# Minibinder variants against a Lactobacillus AraC-type DNA-binding protein

Target sequence: MTRSGMIMNYLVANVQDVSLEKMAQHFGYQPKYLSRLIRQLFDQTFSQLKTETRVSISKSLLELTTKSIEEISTIVGYPSVSTYYRAFRQETGQTPNEYRRHHRQSPTIK

Starting binder sequence: MFSKKEIKEYKKEFKRALASLKDKPSETYEIAKRVVKKHSKEYETSDDPSLVVSKGFFLLKLLKNQ

Folding the sequences together gives this model.
């Protein structure tokens, strides 16, 4: 497994409460080194990578489950539904409910 | 990018994880089957197969703990 793969696996597995410091401690890195490594591997900051990962997981939950928006926001680690809505809309251009409607029942052909 | 051997091993691991959910309510098990179907195919063609695999297992673990 590559270094980028190991970082991504840890980030997803701990998405609810991950921090740069916790990840650095897990891998035996200095936090500043890990921050540079993430920019090198992903061309993103840790914060950007975390936000994109949380939104990516929430898309799967919206598509595959009937969990409420509030429950999904908690699962992916947002402190409030409002914060989740803003991040999701910023990343995708739509609300979580709009995304769910478009991806659960919409025909894709014709 | 995963090798054909790695893809085969991840499919096997997903099947085992799904089987561990047989005792859950049928709605939960049906969701788990959809998770496996989506992620088993997607990581063969994804630009970030580690993310796809990691999400699949995260979701199955989430369902197991309910």
């Amino acid at each position: 497994m590559t270094r980028s793969g190991m970082i991504m696996n840890y980030l997803v597995a701990n998405v609810q409460d991950v921090s740069l410091e916790k990840m650095a401690q897990h891998f035996g890195y200095q936090p500043k080194y890990l921050s540079r490594l993430i920019r090198q591997l992903f061309d993103q900051t840790f914060s950007q990578l975390k936000t994109e990962t949380r939104v990516s997981i929430s898309k799967s939950l919206l598509e595959l489950t009937t969990k409420s928006i509030e429950e999904i926001s908690t699962i992916v680690g947002y402190p409030s539904v409002s914060t989740y809505y803003r991040a999701f809309r910023q990343e995708t251009g739509q609300t979580p409910n709009e995304y769910r409607r478009h991806h659960r029942q919409s025909p894709t052909i014709k | 990018m995963f090798s054909k051997k790695e893809i085969k091993e991840y499919k096997k691991e997903f099947k085992r994880a799904l089987a561990s959910l047989k005792d859950k309510p049928s709605e939960t098990y049906e969701i788990a089957k959809r998770v496996v179907k989506k992620h088993s195919k997607e990581y063969e063609t994804s630009d970030d197969p580690s993310l796809v695999v990691s999400k699949g297992f995260f979701l199955l673990k989430l369902l197991k703990n309910q």

All structures and effects on binding described here were computed, not measured, and are best read as plausible predictions.

## S50E/S54A/K55M/F58Y

In the starting design, which served as the parent, these positions lay on helix 3. Binder S50 grazed target G5, and S54 hydrogen-bonded to target N9. Binder K55 hydrogen-bonded to target S56, while F58 nestled among target V12, V15, I57 and I75. The variant ranked far worse. It could not be placed reliably on the target, and no single mutation could be blamed.

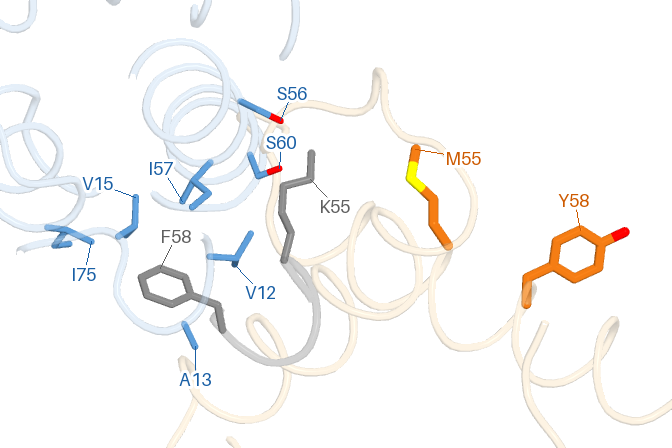
F58Y and K55M overlaid on the parent's pose, with old side chains gray, new ones orange and target residues, including V12, S56, I57 and I75, blue. Only one of the repeated predictions is pictured each time, with dashes for its possible hydrogen bonds; the text counts only contacts that most of the models share.

## K38M/H39L/L59F/L62Y

On binder helix 2, K38 formed a salt bridge with target E63, and H39 brushed target S60 and L64. On helix 3, L59 rested on target L61, and L62 on target I75. The combination was predicted to be deleterious.

Binder M38 still touched target L64 but lost the salt bridge, and L39 made no lasting contact. F59 spread over target S60, L61 and L64, while Y62 left target I75 to hydrogen-bond with target K67. Elsewhere, the binder gained contacts with target P107 and M8 but lost its bond to target N9 and its packing against target V15. The losses apparently outweighed the gains.

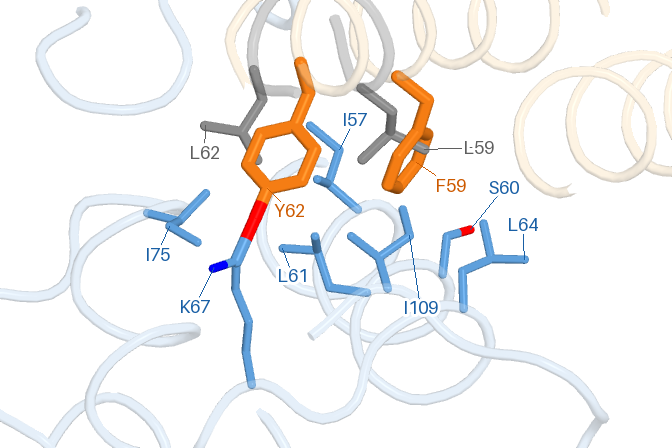
L59F and L62Y with target S60, L61, L64, K67 and I75.

## A19S/R34K/S54A/N65E

Binder R34, on helix 2, hydrogen-bonded to the backbone of target L64, and S54 to target N9. Neither A19 on helix 1 nor N65 on helix 3 consistently touched the target. This set was predicted to be very harmful. No dependable pose emerged, and the mutations at the interface were the likelier causes.

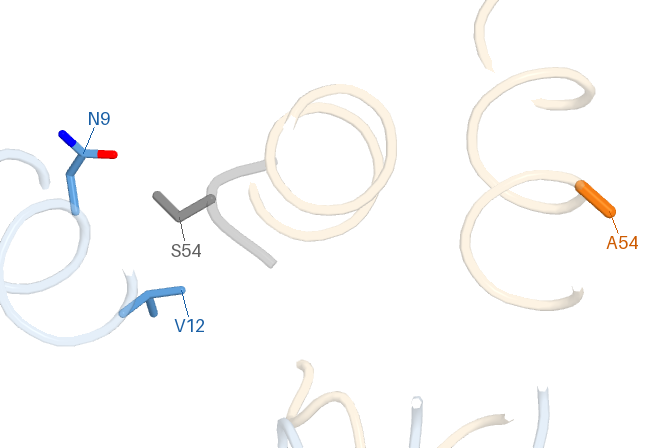
S54A overlaid on the parent's pose, beside target N9 and V12.

## S54A

Alone, S54A removed only the hydroxyl of a serine that bonded to target N9 and lay against target V12. The variant ranked far worse than the parent. Its placement was uncertain, suggesting that the hydroxyl helped anchor helix 3. This mutation could have sufficed to sink both earlier combinations that contained it.

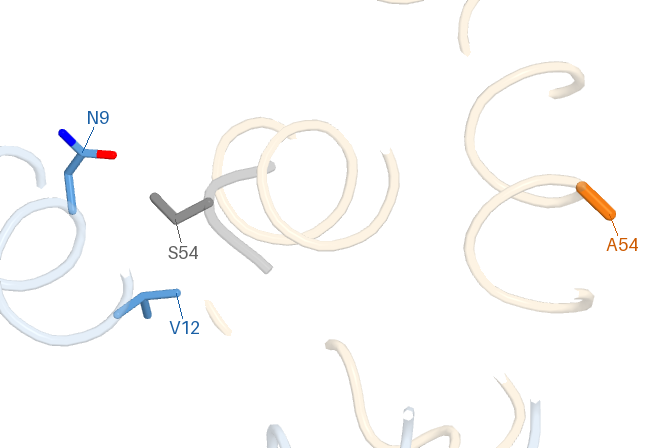
S54A alone on the parent's pose, with target N9 and V12.

## F58L

Leucine replaced the binder ring that sat among target V12, V15, I57 and I75. The mutation was predicted to be strongly deleterious, and the complex had no reliable arrangement. Hydrophobicity alone seemed insufficient, probably because leucine could not cover this patch as the larger, flat ring did.

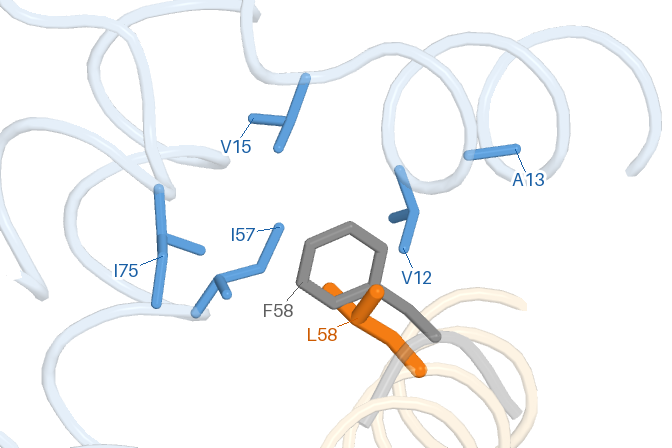
F58L among target V12, A13, V15, I57 and I75.

## E27T/I31F/V35F/L59M

Along binder helix 2, E27 skimmed target T66, I31 lay on target T65 and V35 on target L64. On helix 3, L59 met target L61. Together these mutations ranked far worse, leaving no trustworthy pose. The added rings may have crowded the interface, but neither was tested alone.

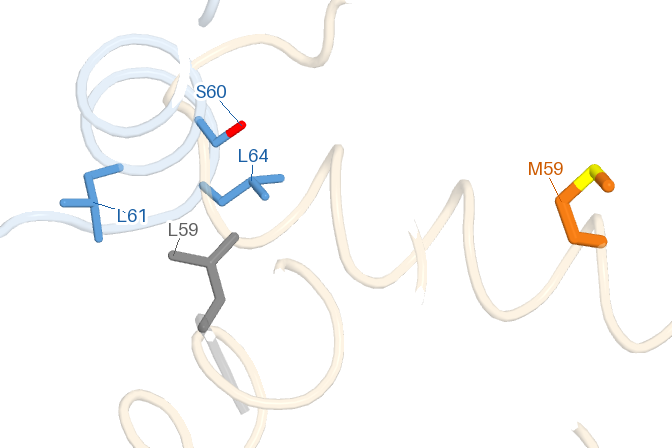
L59M overlaid on the parent's pose, near target S60, L61 and L64.

## S54I

This mutation put a branched hydrocarbon in place of the binder serine that contacted target N9 and V12. It was predicted to be very harmful, and the binder's position became uncertain. Like alanine, isoleucine lacks a hydroxyl, and extra nonpolar surface apparently could not replace the hydrogen bond.

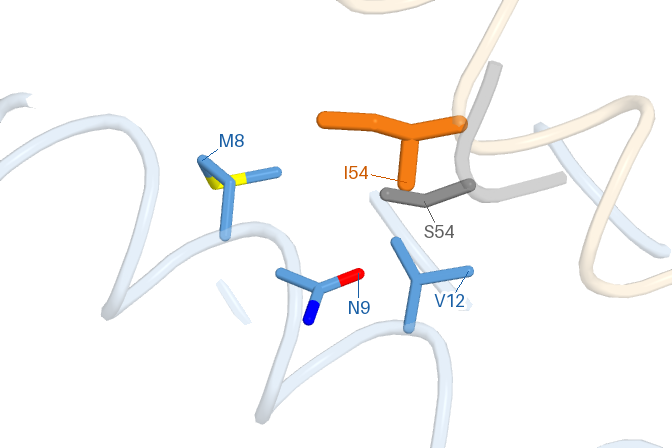
S54I beside target M8, N9 and V12.

## R34V

Valine replaced the helix 2 arginine that bonded to the backbone of target L64. The variant ranked worse. Binder V34 only grazed target L64 and T108, so the likely cost was the loss of a long hydrogen-bond donor.

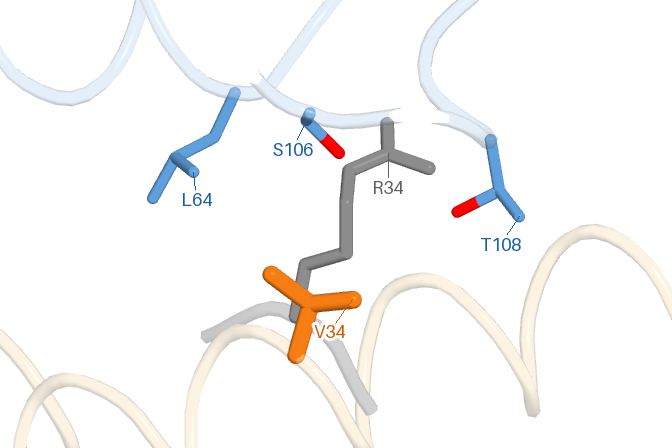
R34V with target L64, S106 and T108.

## L62I

Binder L62, which leaned on target I75, was exchanged for its isomer. The mutation was predicted to be harmful. There was no reliable pose to explain why, though branching nearer the backbone may have suited the helix or the reach to target I75 less well.

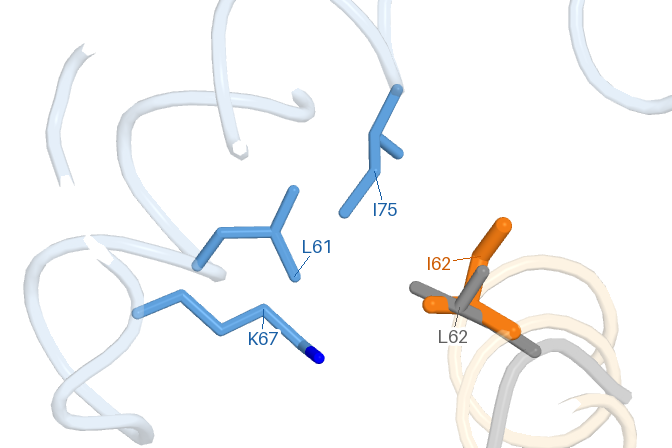
L62I near target L61, K67 and I75.

## K5E/S54A/K55I/N65E

Binder K5 on helix 1 and N65 on helix 3 had no stable target contacts. S54 bonded to target N9, while K55 bonded to target S56 and lay along target I57. The variant ranked far worse and could not be positioned with confidence. Since S54A alone had done the same, little could be inferred about the other mutations.

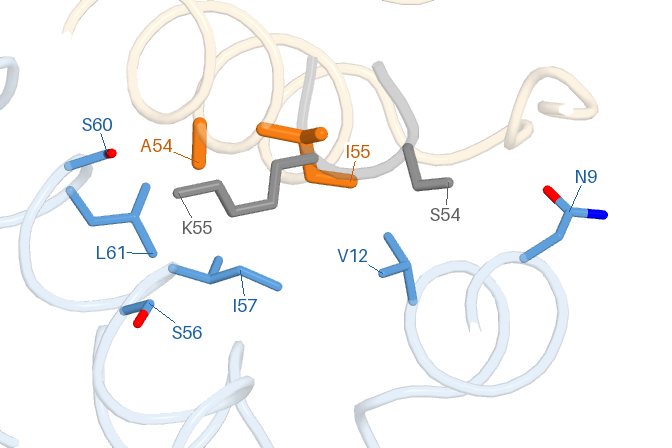
K55I and S54A with target N9, V12, S56 and I57.

## F58K

Lysine took the place of the binder phenylalanine facing target V12, V15, I57 and I75. This was predicted to be highly deleterious, with no credible pose. Losing the ring probably hurt as it had with leucine, and burying a charge among nonpolar residues would have added a further cost.

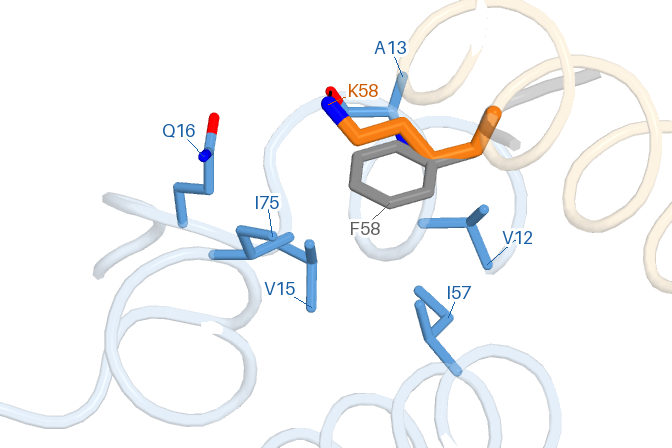
F58K with target V12, V15, Q16, I57 and I75.

## S50N

Binder S50, early in helix 3, made only glancing contact with target G5. Its mutation to asparagine was predicted to be strongly beneficial, and the variant became the parent. N50 settled against target G5 and M8, and binder K55 gained a hydrogen bond to target S60. The longer side chain plausibly filled the space over the target glycine and seated the helix more closely.

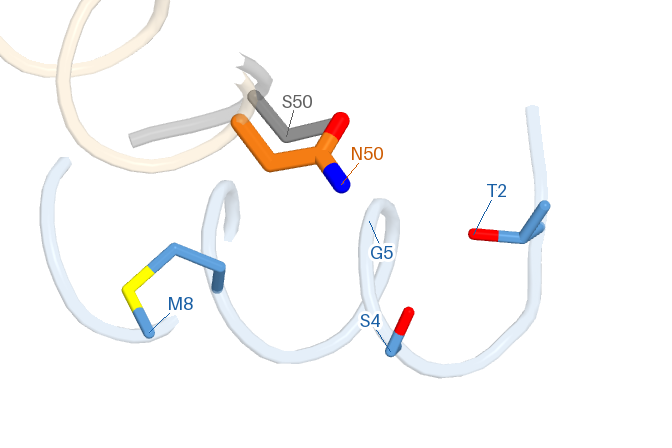
S50N with target T2, S4, G5 and M8.

## R16E/S20T/Y43L/D48N

Binder R16 and S20 on helix 1 and Y43 on helix 2 had no persistent target contacts, while loop residue D48 brushed target M8. The variant ranked better and became the parent, with S50N retained.

Binder N48 still only brushed target M8, and the other positions gained no contacts. Binder K55 stopped packing against target S56 but kept the hydrogen bond. The contacts did not explain the improvement, and no individual mutation could be credited.

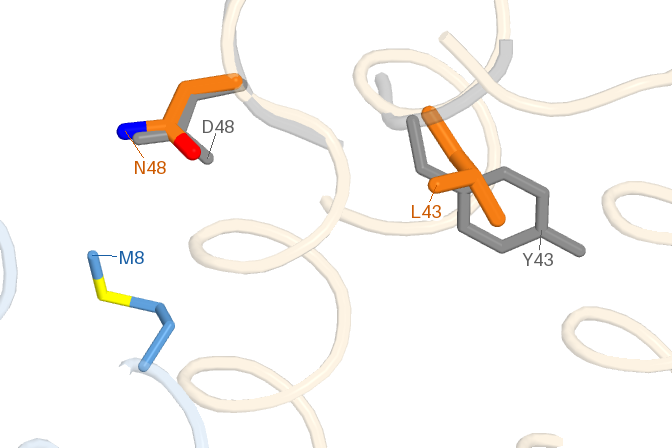
D48N and Y43L, shown with target M8.

## I7K

Binder I7, on helix 1, had no regular contact with the target. Lysine there was predicted to be neutral, and the parent was kept. K7 also stayed off the interface, which presumably explained the tolerance.

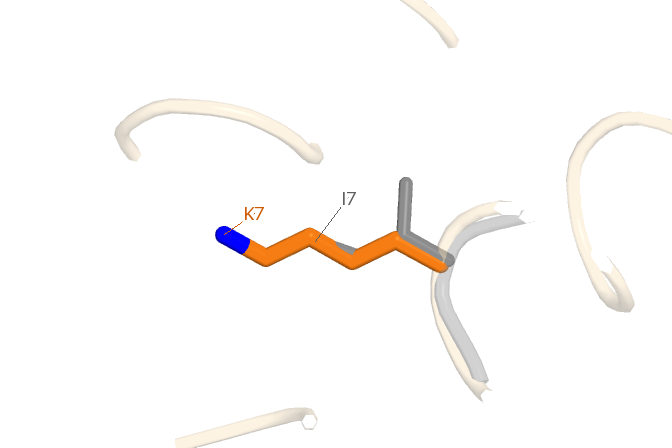
I7K, with no target residue near enough to be drawn.

## E30I/V35E/L59F/L62M

On the parent's helix 2, E30 had no lasting target contact and V35 now only skimmed target L64. Binder L59 and L62 rested on target L61 and I75, respectively. The variant ranked far worse.

The binder shifted, with E35 close to the likewise negative target E63. Binder I30 reached target P107 and F59 covered target I57, S60, L61 and L64, but M62 left target I75. Binder K55 also lost its bond to target S60, and F58 its contact with target V15. Charge repulsion and disturbed packing may both have contributed.

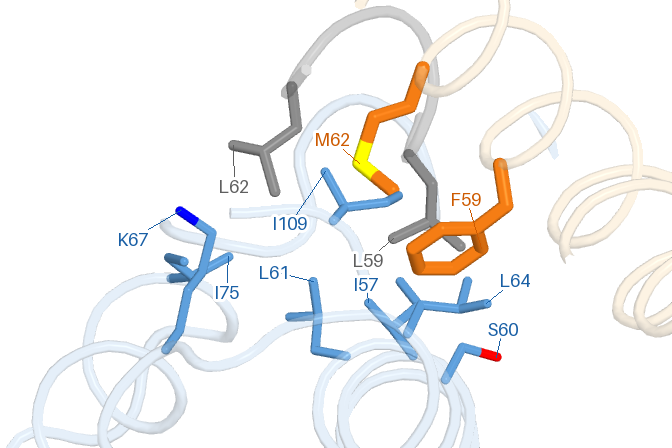
L59F and L62M with target I57, S60, L61, L64 and I75.

## V35D

Aspartate replaced the binder valine that lightly touched target L64. The mutation was predicted to be very harmful. D35 lay against target L64, but the binder moved, losing its hydrogen bonds to target S60 and K67 and its packing against target I75. A carboxylate probably fitted poorly against leucine. Together with the combinations containing V35E and V35F, this hinted at a preference for a compact, uncharged residue.

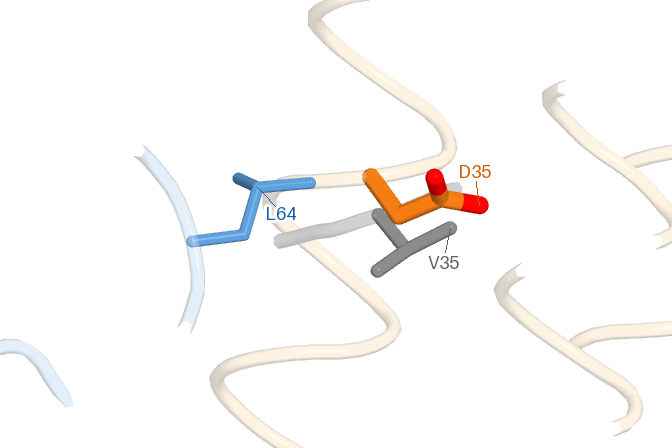
V35D beside target L64.

## R34Y

In this parent, binder R34 hydrogen-bonded to the backbone of target S106. With tyrosine in its place, the variant ranked worse. Y34 lay against target L64 without that bond. Binder N50 and L51 gained contacts, but K38 lost its packing against target L64, and F58 slipped off target V15 and I75. As with valine, nonpolar contact seemed a poor substitute for arginine's hydrogen bond.

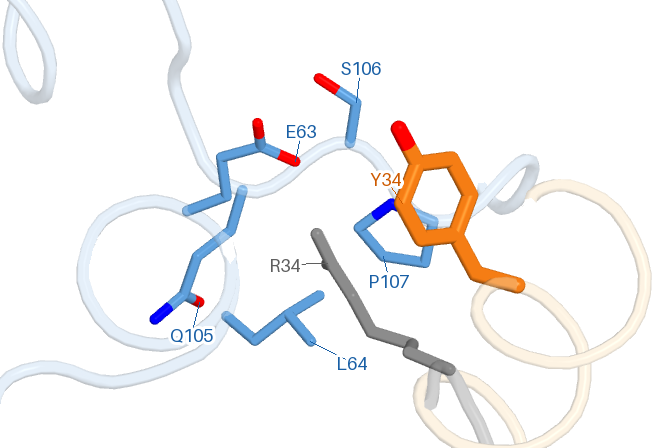
R34Y with target E63, L64, Q105, S106 and P107.

## R16E/S20T/Y43L/D48N/S50N

The best design overall carried these mutations. It ranked far better than the start, and its interface was predicted with confidence.

Final binder sequence: MFSKKEIKEYKKEFKEALATLKDKPSETYEIAKRVVKKHSKELETSDNPNLVVSKGFFLLKLLKNQ

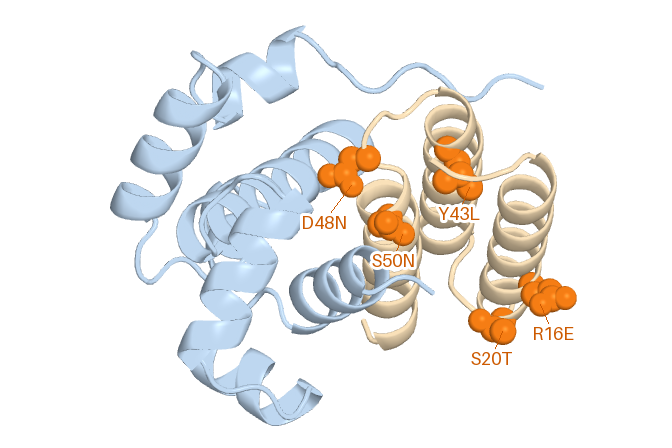
The final complex, with the target pale blue, the binder pale orange and side chains that differ from the start as orange spheres.

The predictions favored an interface carried by binder helix 3. Single mutations supported asparagine at 50 against target G5 and M8, serine at 54 bonding to target N9, phenylalanine at 58 on the nonpolar patch of target V12, V15, I57 and I75, and leucine at 62 on target I75. On helix 2, they supported arginine at 34 to reach the target backbone and a small nonpolar residue at 35.

Other contacts were retained but never tested singly. Binder K38 paired with target E63, K55 bonded to target S56 and S60, and Q66 bonded to target K67. Binder L51 and L59 covered target M8 and L61, respectively.

The predictions disfavored removing the hydroxyl at binder position 54, the ring at 58 or the arginine at 34, placing an acid at 35, and even swapping leucine for isoleucine at 62.